The surface covered by the modelled binder combines strand residues, portions of helix and neighboring loops, with both nonpolar and charged side chains. It belongs to a LysR substrate-binding domain-containing protein from Actinomycetes, and the binder is an antibody Fv. All structures and effects on binding are computed predictions, not measurements.

Target sequence: MRIGSYPSATRAIIPTALAALAREHPMLEARVLDVDPVGVAAALRAGELDLALVHEYDFVPTERQPGLTGEELFTEPMYLAARTPSSLTDHGTSPWIMAPPGRLCRTMAMRACQAAGFTPHVRHEVDDFATVLALVALGQGVALIPHLGATAPPPGLSLTRLPMSRRTRTVHRAGAADHPAVTAVTAALRMASPPELL

Starting Fv: VH: QVQLVQSGAEVKKPGSSVKVSCKASGYTFRWYILHWVRQAPGQGLEWMGEILPTIRAIDYNQRFKGRVTITADESTSTAYMELSSLRSEDTAVYYCARHLGLKGGVMAIWGQGTLVTVSS VL: DIVMTQTPLSLSVTPGQPASISCRSSQSVLDFSGKNALHWYLQKPGQSPQLLIYEASNRASGVPDRFSGSGSGTDFTLKISRVEAEDVGVYYCMQGMLLPLTFGQGTKLEIK

Backbone model:
């Protein structure tokens, strides 16, 4: 069974879920692939994945995908990462650290800044939240980080909770909803979901 | 059983500092936001700040502008709120309260409160 | 900051009669997921506050069903269908939408 996952879920959720599957369904072979959520629908339709974790951000509406369905797992707050406690509107002229264009988190961050009344100056393009936090701690700029991207943060940071969120759900082909393997993996993912987010 | 037990009442002089403790039990301390709220005599409730130990996220009410420091010690399941440069208007009961979840700001479990009296 | 305004500030009720408390916010407390970040607390005399209602309409564990909450966006109401002697205290609304979290001024409920 091929399971697509995005990097912060692969670090925070997948190891615990695989351990649960090994205990409760030892005959089920699970294979995890890191897949960008933008590519998940095509991979599911092509039969390259059987189930995937995807996320959606506030400000970035997700289009409906015919023939695909899934279940919500959890919602997590977004944080402003900076050297000192501050608000989003304090950083209209600050340097920003964001993912490259084309990533959902980049689009969300740009739209959040624009909604706050400014166009951010993107100083660094980095696609790994642990690296983003290290750069913030070194005074290289500010960033928006989901809760799962902020686990084990380096010292010298301030994380300010924002009113916006990222949601995680499963996605699979609609005809597979009652398949025993899909049910088993979904249950393991629910069990592995961070307790503080439920 | 979930409990928040706070340190005892204190009497302080203007210009000094106070540090109030809040010891948590009956739940996994690092997974929940813990708030600090105060209430001056005959007055309403005022939010001072919050901490989420899991990711070391700390937020302050800017009205206190650098006078409040919130910390947590996961090894003892204890949160602390320190208020510096005390004034007579800081006389209040100080509460800690545990969040229901990570969003919505719901304060489900409250400590017993700690009276801090600031007088010359 | 979101300003929370309660009315009335004081309420005197005959036992067994209904009571109603209004809370208005200076801006919407409806979050991006469609939940109202508006909560109600009761502080009984000499006690810490206790949660009554969360997200506008959900009763906290152990809260009697005579307590109900309603409203959306900026206008909210707490109702007690039949006031009992144990309901005496100060009622606070609070918004959880934006930091800093803010409370209403409180409504003191007394028995006639």
């Amino acid at each position: 069974m091929r399971i697509g996952s995005y990097p912060s879920a692969t670090r925070a959720i997948i190891p615990t879920a695989l351990a649960a599957l090994a205990r409760e369904h030892p005959m089920l072979e699970a294979r995890v692939l890191d897949v960008d959520p933008v590519g998940v629908a095509a991979a599911l339709r092509a039969g390259e994945l059987d189930l995937a974790l995807v996320h959606e951000y506030d400000f970035v509406p997700t289009e409906r995908q015919p023939g695909l369905t899934g279940e919500e797992l959890f919602t997590e707050p977004m944080y402003l990462a900076a050297r000192t406690p501050s608000s989003l509107t304090d950083h209209g002229t600050s340097p920003w650290i964001m993912a490259p264009p084309g990533r959902l988190c980049r689009t969300m961050a740009m739209r959040a800044c624009q909604a706050a009344g400014f166009t951010p100056h993107v100083r660094h393009e980095v696609d790994d939240f642990a690296t983003v936090l290290a750069l913030v701690a070194l005074g290289q700029g500010v960033a928006l980080i989901p809760h799962l991207g902020a686990t084990a943060p380096p010292p010298g940071l301030s994380l300010t909770r924002l009113p916006m969120s990222r949601r995680t759900r499963t996605v699979h082909r609609a005809g597979a909803a009652d398949h025993p393997a899909v049910t088993a993996v979904t249950a393991a993912l629910r069990m592995a979901s961070p307790p503080e987010l439920l | 059983q979930v409990q928040l037990v706070q340190s005892g009442a204190e009497v302080k002089k203007p210009g000094s500092s106070v540090k109030v403790s809040c010891k948590a039990s009956g739940y996994t301390f690092r997974w929940y936001i813990l708030h600090w709220v105060r209430q001056a005599p005959g007055q309403g409730l005022e939010w001072m700040g919050e901490i989420l130990p899991t990711i070391r996220a700390i937020d302050y009410n800017q009205r206190f502008k650098g006078r409040v420091t919130i910390t947590a010690d996961e090894s003892t399941s204890t949160a602390y709120m320190e208020l510096s440069s005390l004034r007579s208007e800081d006389t209040a009961v100080y509460y800690c309260a545990r969040h229901l979840g990570l969003k919505g700001g719901v304060m489900a479990i409250w400590g017993q409160g700690t009276l801090v009296t600031v007088s010359s | 900051d979101i300003v929370m305004t309660q009315t009335p500030l004081s309420l005197s009720v005959t036992p067994g009669q209904p009571a109603s408390i209004s809370c208005r916010s200076s801006q919407s407390v409806l979050d991006f997921s469609g939940k109202n970040a508006l909560h109600w607390y009761l502080q009984k005399p000499g006690q810490s506050p206790q949660l009554l209602i969360y997200e506008a309409s959900n009763r906290a564990s152990g809260v009697p069903d005579r307590f109900s909450g309603s409203g959306s966006g900026t206008d909210f109401t707490l109702k007690i269908s039949r006031v009992e002697a144990e309901d005496v205290g100060v009622y606070y609304c609070m918004q959880g939408m934006l930091l800093p979290l803010t409370f209403g001024q409180g409504t003191k409920l007394e028995i006639k």

Numbering is sequential along each chain and follows no antibody convention. Each mutant is made from, and compared with, the incumbent, the best design so far. The initial incumbent is the starting Fv, which cannot be placed reliably on the target, so its residues have no assignable contacts.

Mutant 1 combines heavy-chain E50D and I55L in CDR-H2, shortening an acidic side chain and moving the branch point of a nonpolar one. The pair is disfavored by the calculation. Its binding geometry is also uncertain, and the two effects cannot be separated.

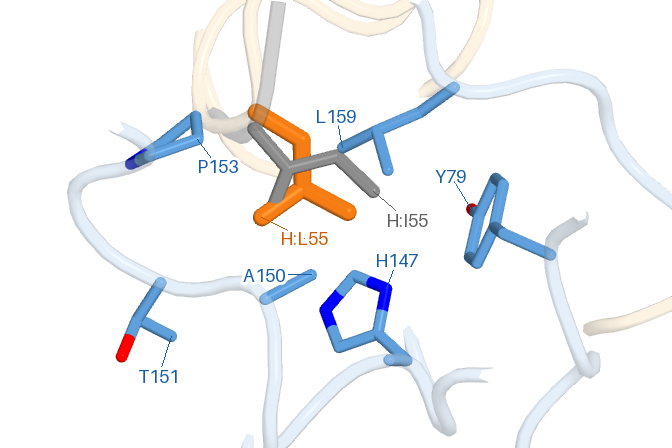
Heavy-chain I55L is shown with the old side chain in gray, the new one in orange, and target Y79, H147, A150, T151, P153 and L159 in blue. Each close-up shows one of several predicted models, with close polar atoms joined by dashes; a bond that most other predictions lack is treated as absent in the text.

Mutant 2 carries heavy-chain L102E, which puts a carboxylate in place of a hydrophobic side chain in CDR-H3. Predicted binding is weaker. Negative charge may suit this position poorly, although there are no dependable contacts to support that reading.

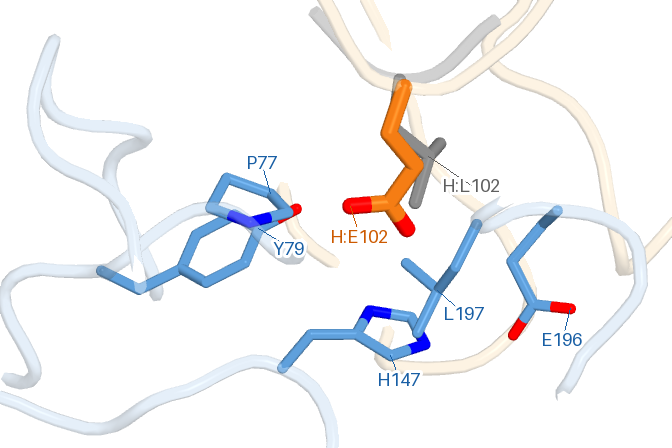
Heavy-chain L102E is shown with target P77, Y79, H147, E196 and L197.

Mutant 3 introduces a bulky indole into CDR-H3 through heavy-chain G104W. Predicted affinity falls, and the placement stays unresolved. The loop may need the small size or backbone freedom of glycine.

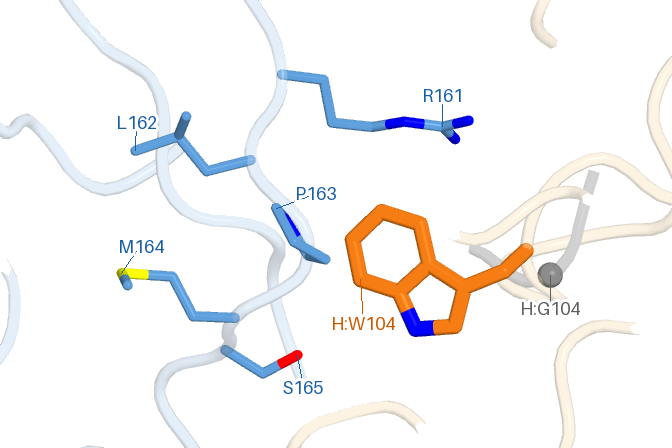
Heavy-chain G104W is shown with target R161 through S165.

Mutant 4, heavy-chain L102G, removes the leucine side chain altogether. It is a poorer predicted binder, again without a settled orientation. Lost packing surface or a more flexible CDR-H3 could be responsible.

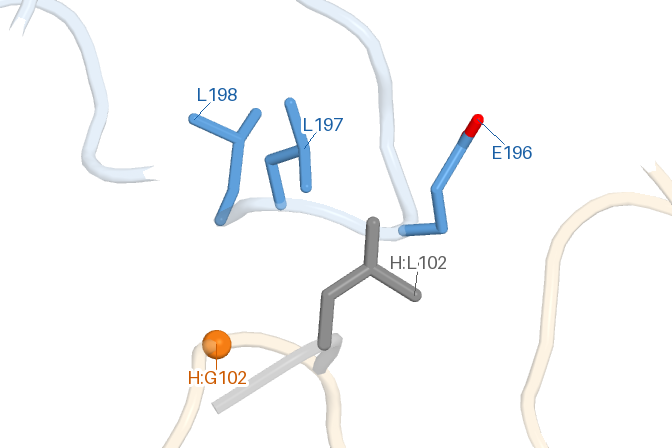
Heavy-chain L102G is shown with target E196, L197 and L198, the old binder superimposed on the new pose.

Mutant 5 exchanges a CDR-H2 carboxylate for a hydrocarbon of similar shape, heavy-chain D59L. The calculation disfavors it. No trustworthy complex emerges, but the result suggests that the polar group is useful here.

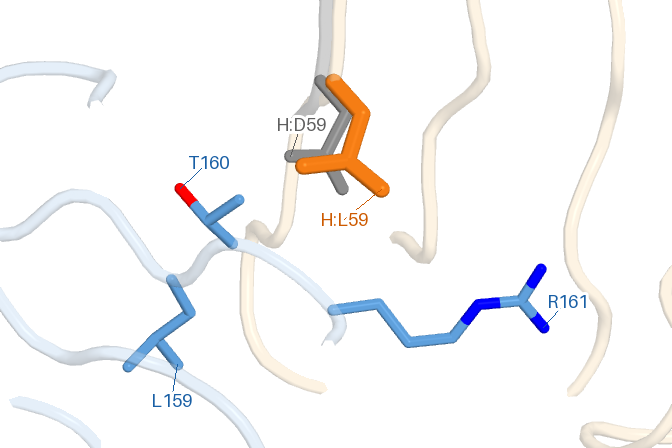
Heavy-chain D59L is shown with target L159, T160 and R161.

Mutant 6 carries heavy-chain I33L in CDR-H1, which preserves size and hydrophobicity while altering branching. Predicted binding is weaker. Side-chain shape may matter, but the model is too uncertain to show how.

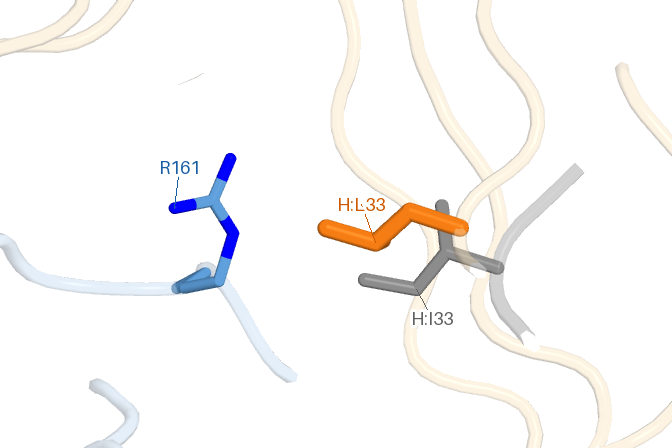
Heavy-chain I33L is shown with target R161.

Mutant 7 pairs light-chain F32L, which removes an aromatic ring from CDR-L1, with light-chain L98R, which adds a positive charge to CDR-L3. Predicted affinity falls. The contacts are undefined, and neither substitution can be blamed individually. The starting Fv remains the incumbent.

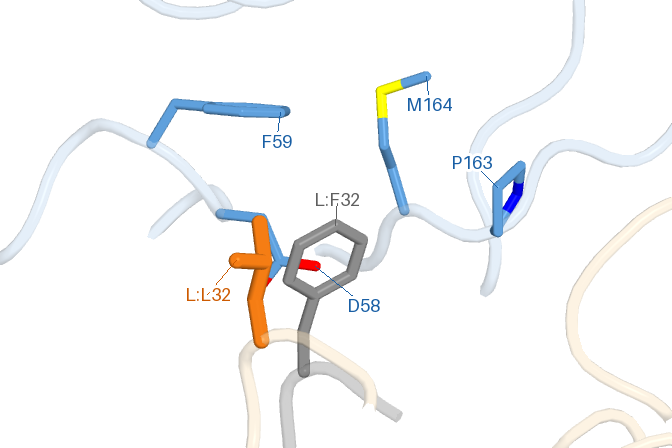
Light-chain F32L is shown with target D58, F59, P163 and M164.

Mutant 8 places a long, basic side chain in CDR-H3 through heavy-chain L102R. It is strongly favored by the calculation and becomes the incumbent. The Fv now has a defined placement, in which heavy-chain R102 hydrogen-bonds to the backbone of target P195 and lies against P195, E196 and L198. Arginine plausibly suits this C-terminal segment because its aliphatic stem offers packing while its guanidinium reaches a backbone carbonyl. Its charge may also complement target E196, consistent with the result for glutamate, although no salt bridge is modelled.

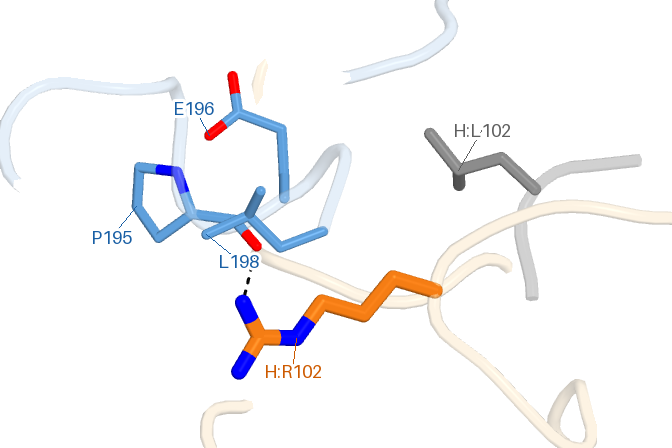
Heavy-chain L102R is shown with target P195, E196 and L198, the old binder superimposed on the new pose.

Mutant 9 carries heavy-chain D59Y. In the incumbent, this aspartate rests against target T160 and hydrogen-bonds to the backbone of target R161. Predicted binding is much weaker, and the Fv can no longer be positioned with confidence. Since leucine is also disfavored here, the likely requirement is a short polar side chain that can engage the backbone of the target strand.

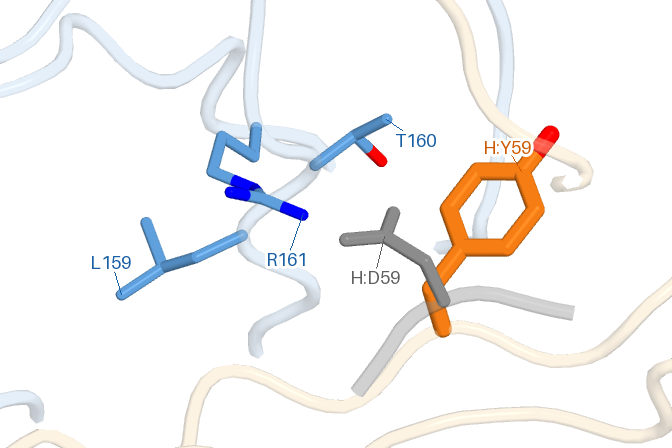
Heavy-chain D59Y is shown with target L159, T160 and R161.

Mutant 10 makes the light-chain substitution M97Y in CDR-L3, where methionine contacts target P163. Predicted affinity rises, and the substitution is carried forward. Tyrosine meets the same proline, so no new partner explains the gain. A rigid aromatic face may fit the proline ring better than a flexible thioether does.

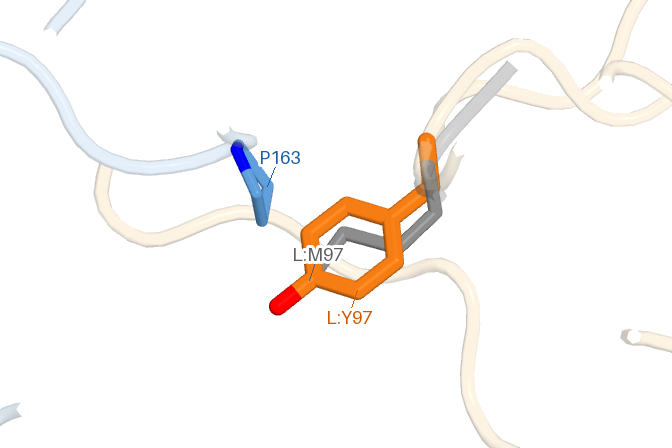
Light-chain M97Y is shown with target P163.

Mutant 11 combines heavy-chain W31N in CDR-H1 with heavy-chain L52T in CDR-H2. The tryptophan lies against target P195 and E196, whereas the leucine only grazes target Y79 and H147. The mutant is a better predicted binder, and both substitutions enter the incumbent. The asparagine retains only the P195 contact, the threonine stays at the margin of the same two residues, and heavy-chain R56 loses a hydrogen bond to the backbone of target P153. These contacts do not explain the improvement. Smaller polar residues may be easier to accommodate, but neither substitution is tested alone.

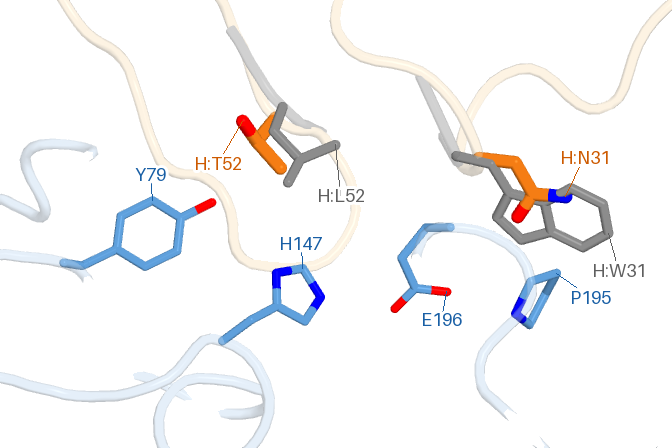
Heavy-chain W31N and L52T are shown with target Y79, H147, P195 and E196.

Mutant 12 carries heavy-chain R102L and K103R. The incumbent's R102 hydrogen-bonds to the backbone of target P195 and contacts P195 and E196, while its K103 has no consistent partner on the target. Predicted affinity falls sharply. The leucine contacts target L197 instead, and the new arginine merely brushes target T75. An arginine one position along apparently cannot replace the lost backbone interaction.

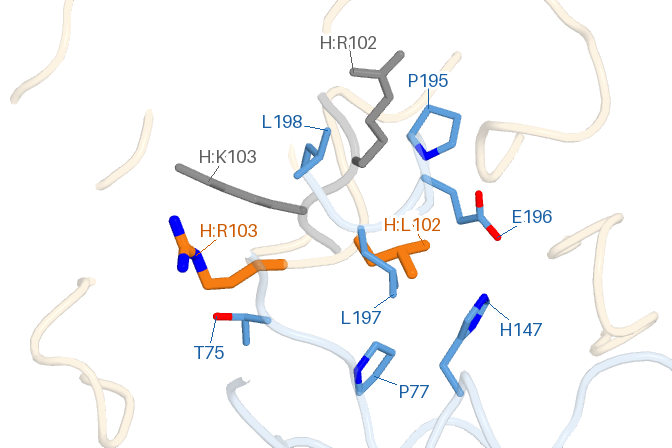
Heavy-chain R102L and K103R are shown with target T75, P77, H147 and P195 through L198.

Mutant 13 carries heavy-chain R102L alone, replacing the same partner of target P195 and E196. Predicted binding is weaker. Leucine lies against target P77, E196 and L197, but the hydrogen bond is gone, and light-chain F32 loses contact with target P163. Nonpolar packing therefore seems an inadequate replacement for the arginine interaction. The larger drop in mutant 12 suggests that K103R adds its own cost, at least beside leucine.

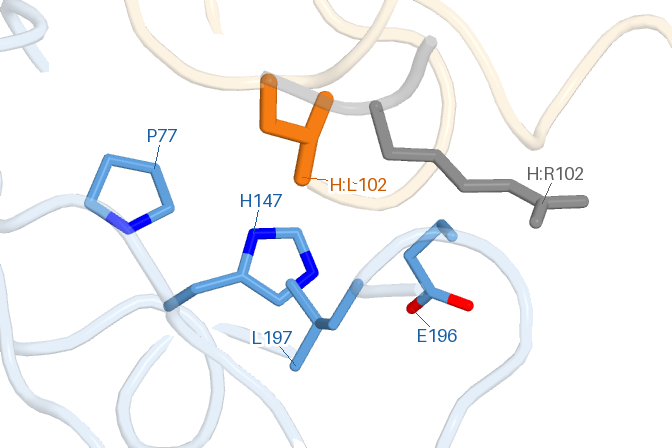
Heavy-chain R102L is shown with target P77, H147, E196 and L197, the old binder superimposed on the new pose.

Mutant 14, heavy-chain R102H, exchanges the arginine that engages target P195 and E196 for a shorter, mostly neutral side chain. It is disfavored by the calculation. Histidine contacts target L197 and L198 and hydrogen-bonds to the L198 backbone. Elsewhere, heavy-chain I55 gains contact with target L159, heavy-chain R56 regains its hydrogen bond to target P153, and light-chain F32 parts from target P163. Hydrogen bonding alone thus appears insufficient, and the reach or charge of arginine probably matters.

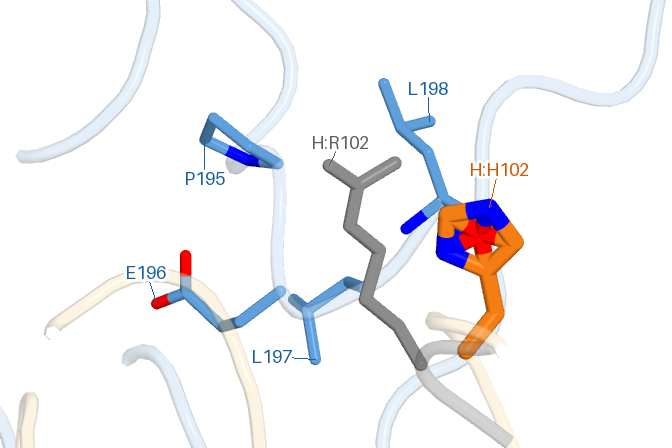
Heavy-chain R102H is shown with target P195, E196, L197 and L198.

The best design overall is mutant 11, which carries heavy-chain W31N, L52T and L102R together with light-chain M97Y. It is a far better predicted binder than the starting Fv, and its interface is modelled with moderate confidence.

Final Fv: VH: QVQLVQSGAEVKKPGSSVKVSCKASGYTFRNYILHWVRQAPGQGLEWMGEITPTIRAIDYNQRFKGRVTITADESTSTAYMELSSLRSEDTAVYYCARHLGRKGGVMAIWGQGTLVTVSS VL: DIVMTQTPLSLSVTPGQPASISCRSSQSVLDFSGKNALHWYLQKPGQSPQLLIYEASNRASGVPDRFSGSGSGTDFTLKISRVEAEDVGVYYCMQGYLLPLTFGQGTKLEIK

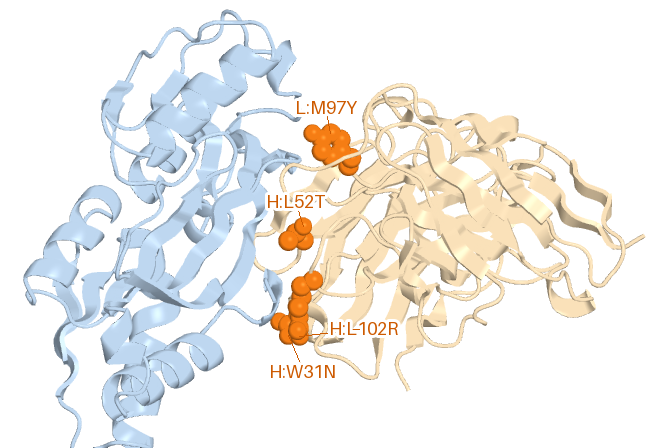
The whole final complex is shown with the target in pale blue, the binder in pale orange, and side chains that differ from the start as orange spheres.

Against this target, the predictions most clearly favor two polar anchors to its backbone: arginine at heavy-chain 102 for target P195, and aspartate at heavy-chain 59 for target R161. That target arginine also forms a salt bridge with heavy-chain E50 and is flanked by the aliphatic heavy-chain I33 and light-chain L99. Around target P163, the calculation prefers tyrosine to methionine at light-chain 97, alongside light-chain L98 and the aromatic F32, which also covers target D58, F59 and M164. Heavy-chain I55 supplies nonpolar packing against target Y79, H147, A150 and T151. Small polar residues are favored at heavy-chain 31 and 52, although this evidence, like that for heavy-chain E50 and I55 and light-chain F32 and L98, comes only from paired substitutions. The predictions argue against leucine, histidine, glutamate or glycine at heavy-chain 102, leucine or tyrosine at heavy-chain 59, leucine at heavy-chain 33, and tryptophan in place of heavy-chain G104.